An aspartate sits on a strand of the target, a bacterial GCN5-related N-acetyltransferase, with more acidic residues and several glycine-bearing loops elsewhere in the site. A 67-residue minibinder is modelled against this surface.

Target sequence: MTYVREGRPEETAELTGLALRSKAHWGYDEAFMAACRDELTVTPDDMAHGRTVVAEQDGRILGFTTLAGEPPEGALAMMFVEPDAIGRGVGRLLFEHTVARARRSGFVRLTIDADPNAESFYTAMGAVRIGSTPSGSVPGRALPLLELGLVGRRAD

Starting binder: RLPASFDSRWRIHQIPEPRGTRLRLIHGRELVPVRVPELTPEERELIFAWLAARMGEEEARAALAAD

This is the structural model for those sequences.
Amino acid sequence: MTYVREGRPEETAELTGLALRSKAHWGYDEAFMAACRDELTVTPDDMAHGRTVVAEQDGRILGFTTLAGEPPEGALAMMFVEPDAIGRGVGRLLFEHTVARARRSGFVRLTIDADPNAESFYTAMGAVRIGSTPSGSVPGRALPLLELGLVGRRAD
Amino acid sequence: RLPASFDSRWRIHQIPEPRGTRLRLIHGRELVPVRVPELTPEERELIFAWLAARMGEEEARAALAAD
């Protein structure tokens, strides 16, 4: 049984390792991974205020997300799934949970600097490409910039 | 608000809006919305250097042109 819960501050090293394994799964070489290491490092501040949630099964963390910013506009700053858990619905579970939390918190839209390998996942979830943005970590690289609107159907 | 220099974790986006574009700076979980006409000369140079290193001077200059 996989469920979603808030991340804990003592889990930062575990989540950093997960992010590195997940990113490397796309086949990026050692130089590329070294250039991205700082941006993939999870900090205790990232865990604060319920902004980081994890998907857990049988005591193992399979993936996580992190929200950035303050309402009304934010970003899905991180979203990573263990390579051996890809294709098992973990990404969808995390995404839907995170979007629900963002709506409850007052966000009206989120942006996503998407790895090109993950763009189709986000568009299937309802995000729309609004442009591209330079990579901060890898000179000359541009990333898809996506946007997810959170105000489309109002709940009572 | 803006730092004295950018480390490797900063990002700068141009966000399309009905009346033009705005810049948004991102670092970790911090998002800082800024508008180009409101930048000081020092802030403008910092942003220009970041953009030019990644997209070239002509494109960076265009990104900082007033709307």

Every structure and outcome here is computed, with no binding measurement behind it.

That aspartate, target D113, starts out hydrogen-bonded to binder H13. From here on, target residues are called so, and all others are the binder's. Each design is built from and compared with the working design, the best so far.

## Design 1: Strand and helix

Is L31->F + R54->H likely to strengthen binding?

Prediction: No, it is probably neutral. On the third strand, F31 covers target A68, G69, G74 and A75, as leucine does. In the helix, H54 keeps the hydrogen bond to the backbone of target G136 and adds packing against target P134. Elsewhere, R29 gains a salt bridge to target D46, while H13 loses its hydrogen bond to target D113. Gains and losses may cancel, and neither swap is kept.

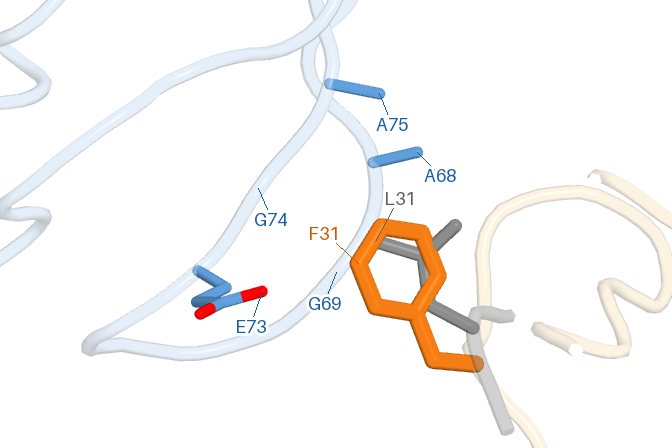
L31->F beside target A68, G69, G74 and A75, with the old side chain gray, the new one orange and target residues blue. Throughout, dashed lines are the polar contacts of just the one model drawn; the text goes by what most predictions agree on, which may be fewer bonds.

## Design 2: Two strands

If I12->D + L31->F were the only difference from the working design, would binding remain the same?

Prediction: No, it would decrease. I12, on the first strand, only grazes target T133 and P134, yet the variant has no dependable bound model. Since F31 is tolerated in design 1, suspicion falls on aspartate, generally a poor strand former.

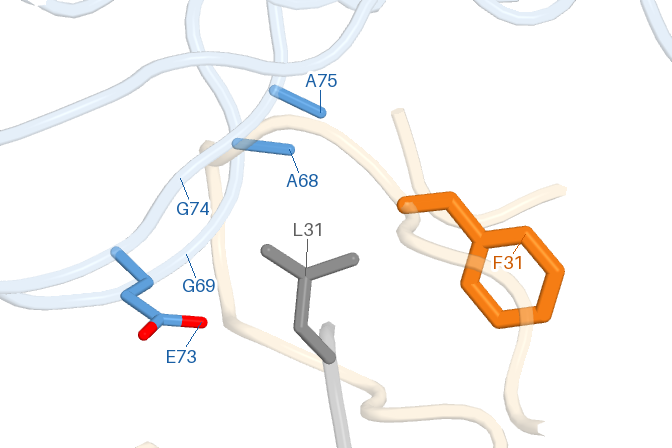
L31->F, overlaid on the earlier pose, near target A68, G69, G74 and A75.

## Design 3: Arginine at 13

Is H13->R likely to make the binder stickier toward the target?

Prediction: No, likely less sticky. On the first strand, H13 bonds to target D113 and rests against target L145. Arginine offers a charge complementary to the aspartate, but the variant cannot be placed reliably. Fit may matter more here than charge.

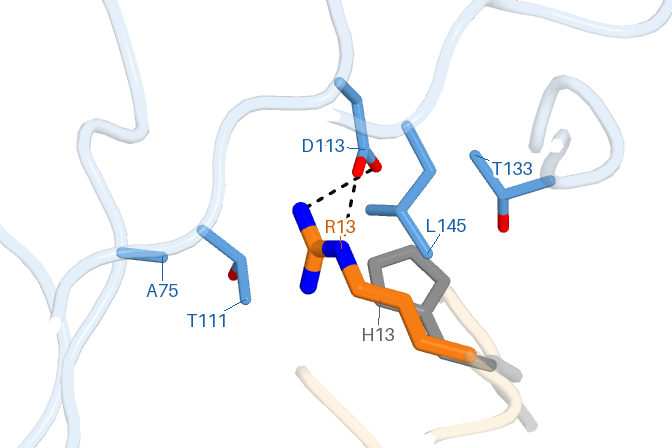
H13->R near target T111, D113 and L145.

## Design 4: Phenylalanine at 13

Is H13->F expected to be affinity-enhancing or affinity-reducing?

Prediction: Expected to be reducing. Phenylalanine keeps a flat ring, but that ring cannot hydrogen-bond to target D113. This is a plausible cause, though the bound arrangement is too uncertain to confirm it.

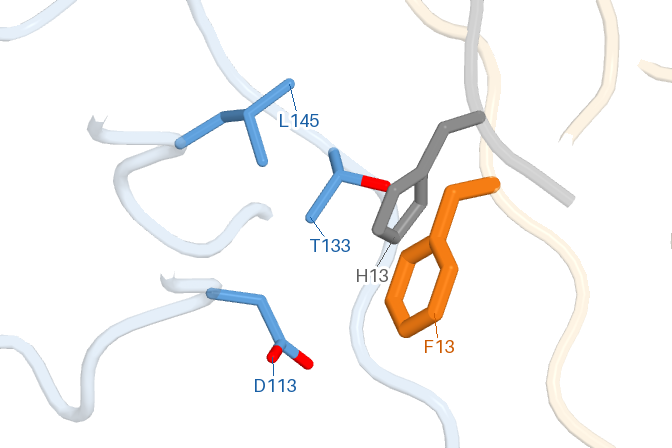
H13->F near target D113, T133 and L145.

## Design 5: Tyrosine and leucine

Does H13->Y + R29->L make this a better or a worse binder?

Prediction: A worse binder, with no trustworthy pose. Tyrosine may be too long for histidine's place. The loop residue R29 hydrogen-bonds to the backbone of target D45, which a leucine side chain cannot do, although leucine would remove a like charge near target R51. Either swap could be responsible.

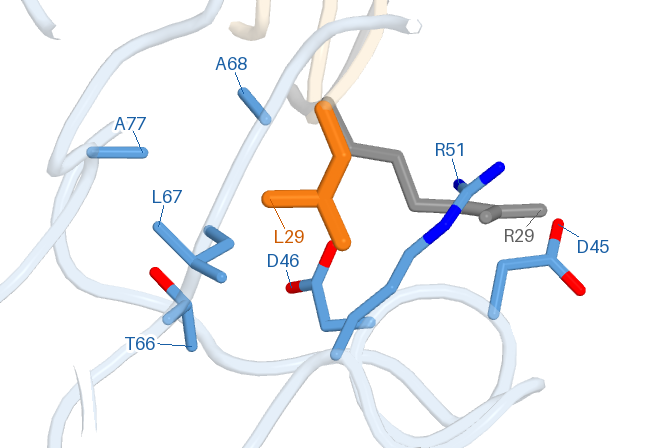
R29->L near target D45, D46 and R51.

## Design 6: Aspartate at 8

What happens to affinity when S8->D is introduced?

Prediction: Affinity falls. S8, in a loop, hydrogen-bonds to target D38. The new contacts are unresolved, but replacing a hydroxyl with an acid beside another acid probably brings repulsion.

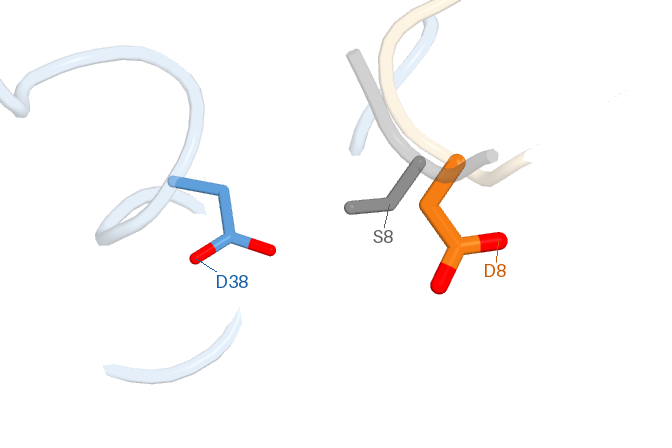
S8->D beside target D38.

## Design 7: Tyrosine at 17

Is E17->Y likely to strengthen binding?

Prediction: No, it probably weakens it. The loop residue E17 has no lasting contact with the target, and the variant's placement is uncertain, so the contacts do not explain the loss.

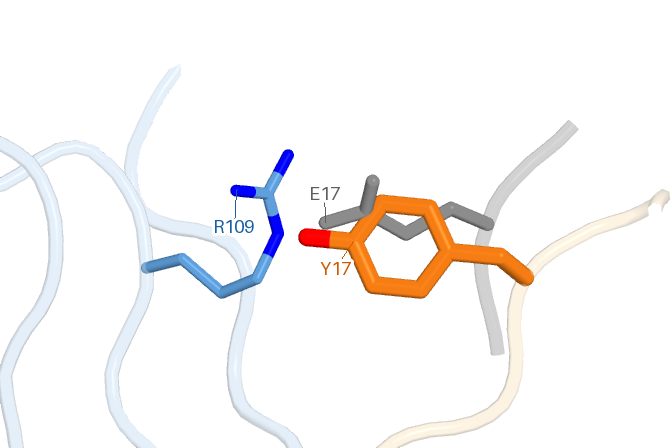
E17->Y near target R109.

## Design 8: Methionine and tyrosine

With R11->M + R29->Y as the only difference, would binding remain the same?

Prediction: No, it would decrease, and no clear complex emerges. On the first strand, R11 forms a salt bridge with target E39 and a hydrogen bond with target S137. Removing two positive charges facing an acidic surface probably costs attraction, though their shares cannot be separated.

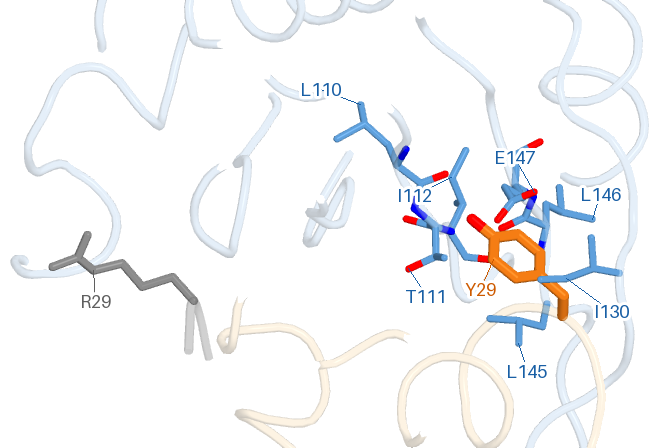
R29->Y, overlaid on the earlier pose, with target T111, I112, I130 and L145.

## Design 9: Tyrosine and threonine

Is R9->Y + H13->T likely to make the binder stickier?

Prediction: No, likely less sticky. The loop residue R9 lies against target D38, where tyrosine would offer no opposing charge, and threonine may be too short to reach target D113. Without a reliable pose, both explanations are tentative.

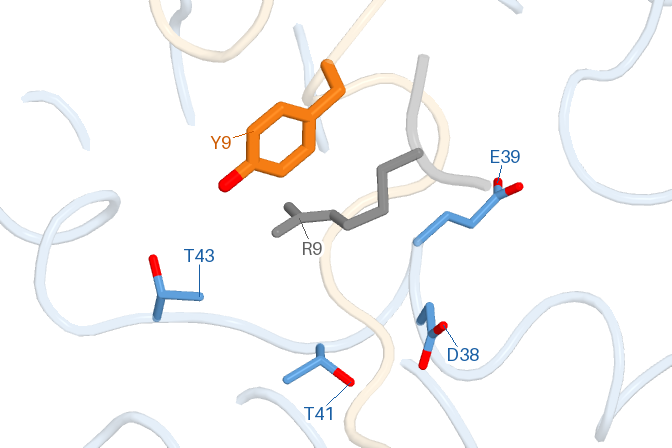
R9->Y, overlaid on the earlier pose, near target D38, E39, T41 and T43.

## Design 10: Valine at 15

Is I15->V expected to enhance or reduce affinity?

Prediction: Expected to enhance it greatly. On the first strand, I15 just brushes target L145, while V15 lightly meets target R109, T111, I130 and L145. The firmer gains lie elsewhere: R9 hydrogen-bonds to the backbone of target T41, H13 packs against target I112, and I26 meets target A75. Trimming one carbon may let the sheet settle more closely. V15 joins the working design.

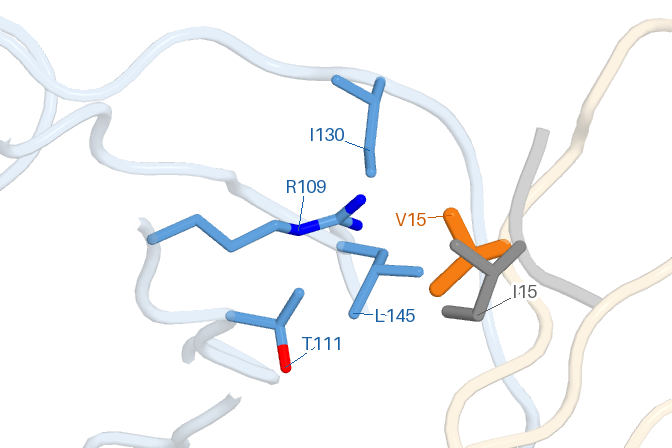
I15->V near target R109, T111, I130 and L145.

## Design 11: Lysine and valine

Would you judge that R24->K + L31->V gives a better or a worse binder?

Prediction: A worse binder. On the second strand, K24 keeps arginine's salt bridge to target E73 and adds hydrogen bonds to target T111 and the target G74 backbone. However, V31 touches target A68 and G69, whereas leucine now covers target G74 and A75. I26 also loses target A75, and R29 sits near the like charge of target R51. These costs may outweigh the new bonds, but neither swap is tested alone.

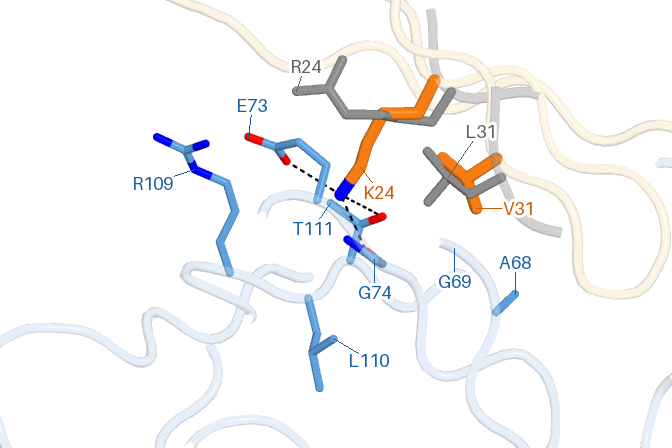
R24->K + L31->V near target A68, G69, E73, G74 and T111.

## Design 12: Glutamate and valine

What happens to affinity with Q14->E + I26->V?

Prediction: Affinity falls sharply, and the binder finds no convincing placement. Q14, on the first strand, skims target S132, T133, P134 and L145, while I26, on the second, rests on target A75. Added negative charge, shorter hydrophobic reach or both could be at fault.

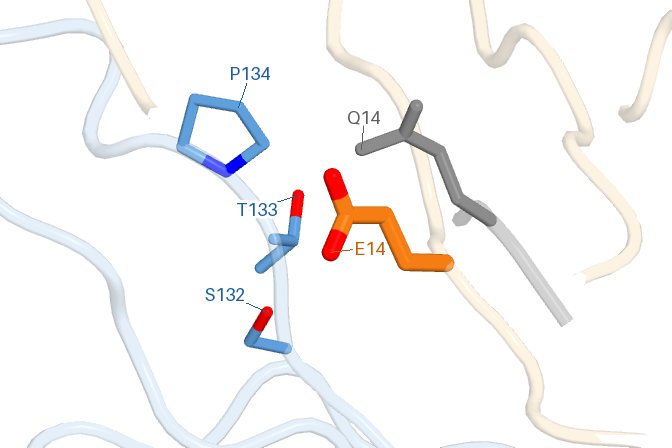
Q14->E near target S132, T133 and P134.

## Design 13: Leucine at 14

Is Q14->L likely to strengthen binding?

Prediction: No, it probably weakens it. Leucine makes the same glancing contacts as glutamine, while H13 loses packing against target T111 and I112, and R29 loses target A48. This suggests a small shift in how the binder sits.

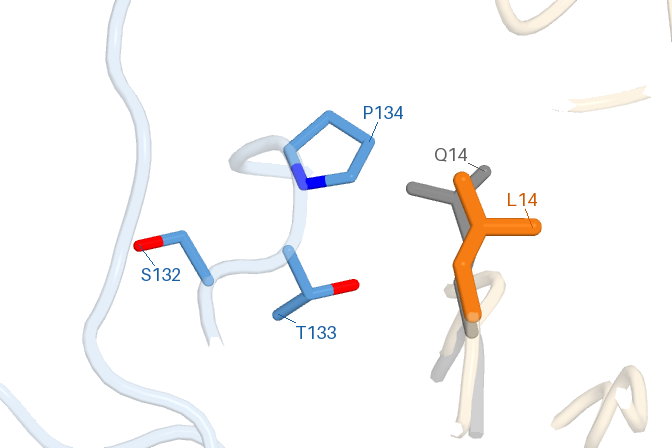
Q14->L near target S132, T133 and P134.

## Design 14: Loop and helix

If only R29->N + R54->E changed, would binding remain the same?

Prediction: No, it would decrease greatly. In the working design, R29 forms a salt bridge with target D45 and lies along target D46, A48 and R51, while R54 bonds to the backbone of target G136. The variant's contacts are unclear, but asparagine lacks arginine's reach and charge, and glutamate cannot replace it as a hydrogen-bond donor. Either could matter.

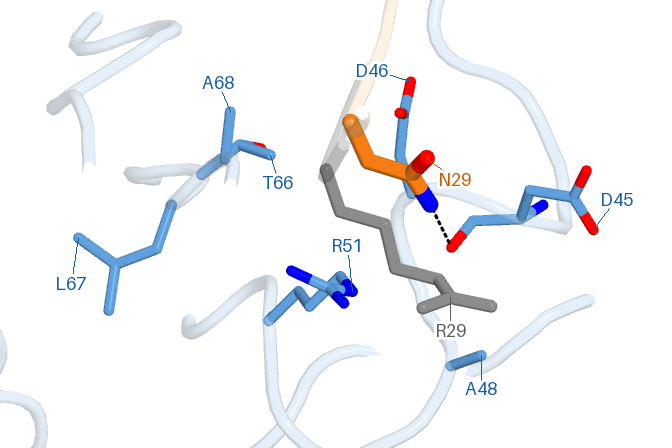
R29->N near target D45, D46, A48 and R51.

## Design 15: Serine at 7

Is D7->S likely to make the binder stickier?

Prediction: No, likely far less sticky, with no well-defined complex. D7 has no stable partner on the target, so contacts give no explanation. It might help shape the loop carrying S8 and R9.

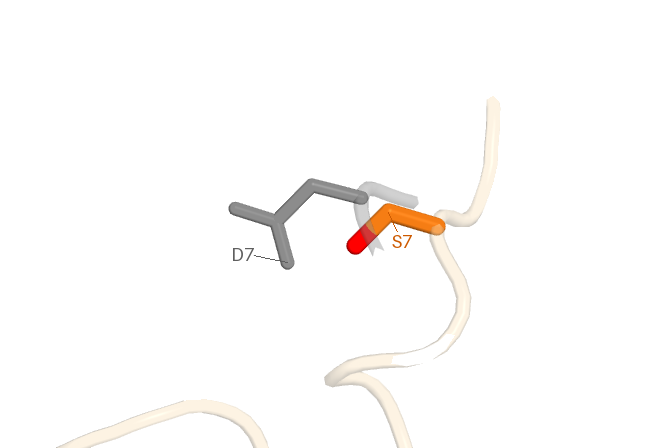
D7->S, with no target residue close enough to draw.

## Design 16: Asparagine and lysine

Is R11->N + R29->K expected to be affinity-enhancing or affinity-reducing?

Prediction: Expected to be strongly reducing. R11 now forms salt bridges with both target E39 and D113, which neutral asparagine cannot do. K29 keeps a charge for target D45 but offers fewer hydrogen bonds than arginine. The pose is unreliable, and neither swap can be singled out.

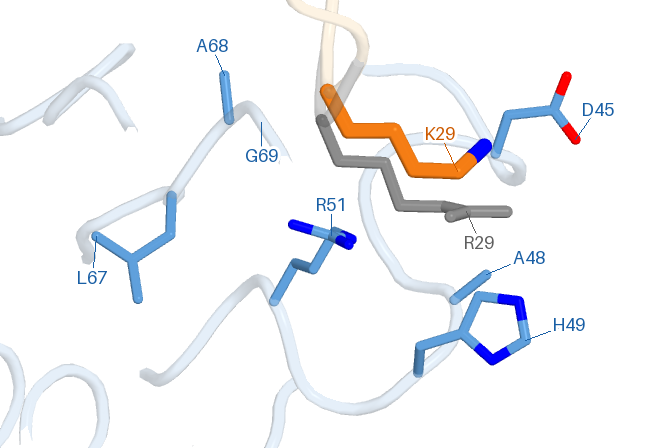
R29->K near target D45, A48, R51 and G69.

## Design 17: Arginine at 31

Does L31->R turn this into a better or a worse binder?

Prediction: A far worse binder, whose position on the target is uncertain. Leucine covers target G74 and A75, a small uncharged patch that probably accommodates a long, charged side chain poorly.

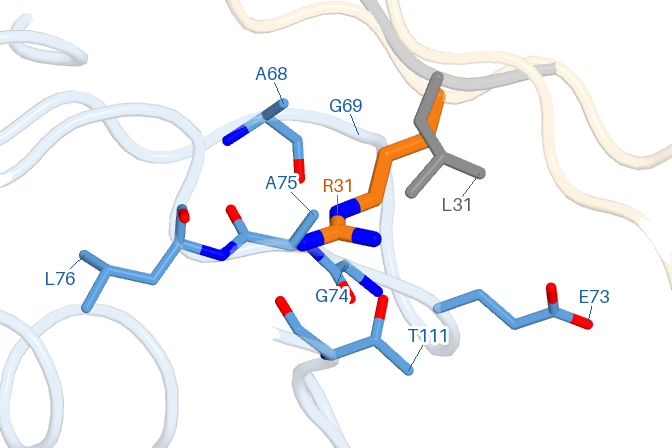
L31->R, overlaid on the earlier pose, near target E73, G74 and A75.

## Design 18: Leucine and arginine

What happens to affinity when Q14->L + E30->R is introduced?

Prediction: Affinity rises greatly. On the third strand, E30 sits near the like charge of target D45, and R30 turns that encounter into a salt bridge. L14 now packs against target P134 and makes a backbone hydrogen bond to target T133, where glutamine only skims. R9 gains a hydrogen bond to target T43, and P16 meets target I130. Because Q14->L alone is unfavorable in design 13, the charge reversal appears decisive, at least alongside L14. Both swaps are kept.

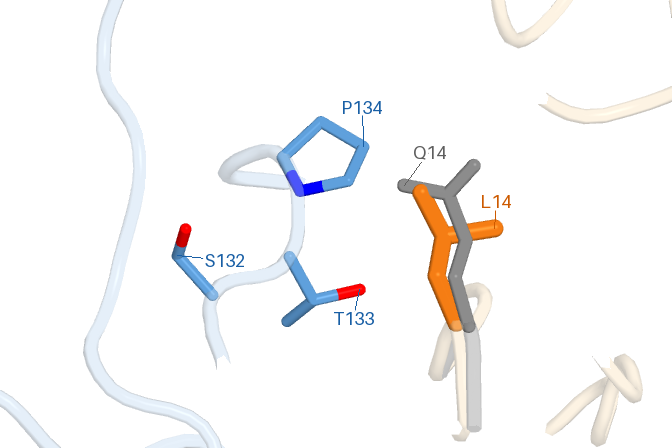
Q14->L beside target S132, T133 and P134.

## What the target wants

The best design overall carries Q14->L + I15->V + E30->R. It is predicted to bind far better than the start, with a confidently modelled interface.

Final binder: RLPASFDSRWRIHLVPEPRGTRLRLIHGRRLVPVRVPELTPEERELIFAWLAARMGEEEARAALAAD

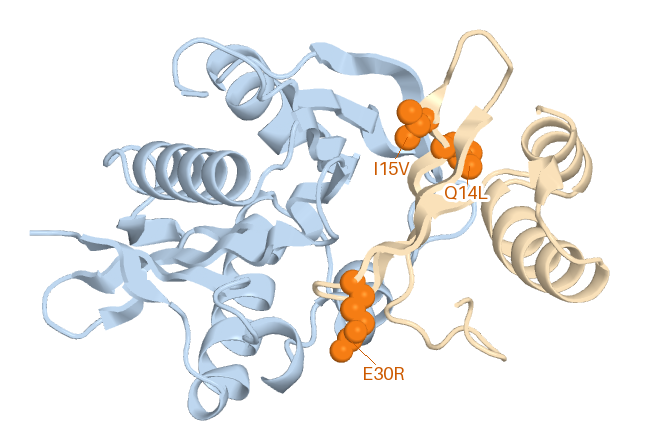
The final complex, with the target pale blue, the binder pale orange and the changed side chains L14, V15 and R30 as orange spheres.

The predictions favor arginines facing the target's acids: R9 at target D46, R11 at target E39 and D113, R22 and R24 at target E73, and R29 and R30 at target D45. Position 13 favors histidine, which bonds to target T111 and D113. Every design that replaces it fares worse, even with arginine.

They also favor nonpolar side chains of suitable size: valine over isoleucine at 15, I26 against target A75, and leucine, or perhaps phenylalanine, at 31 over the target's alanine and glycine patch. L14 is favored only in company with R30. From the helix, W50, R54 and M55 cover the target around its P134 and G136.

The predictions argue against acids at 8 or 30, arginine at 31, and the paired swaps that remove R11 or R29. They also counsel care with D7 and E17, where swaps lower predicted binding even though neither residue holds the target directly.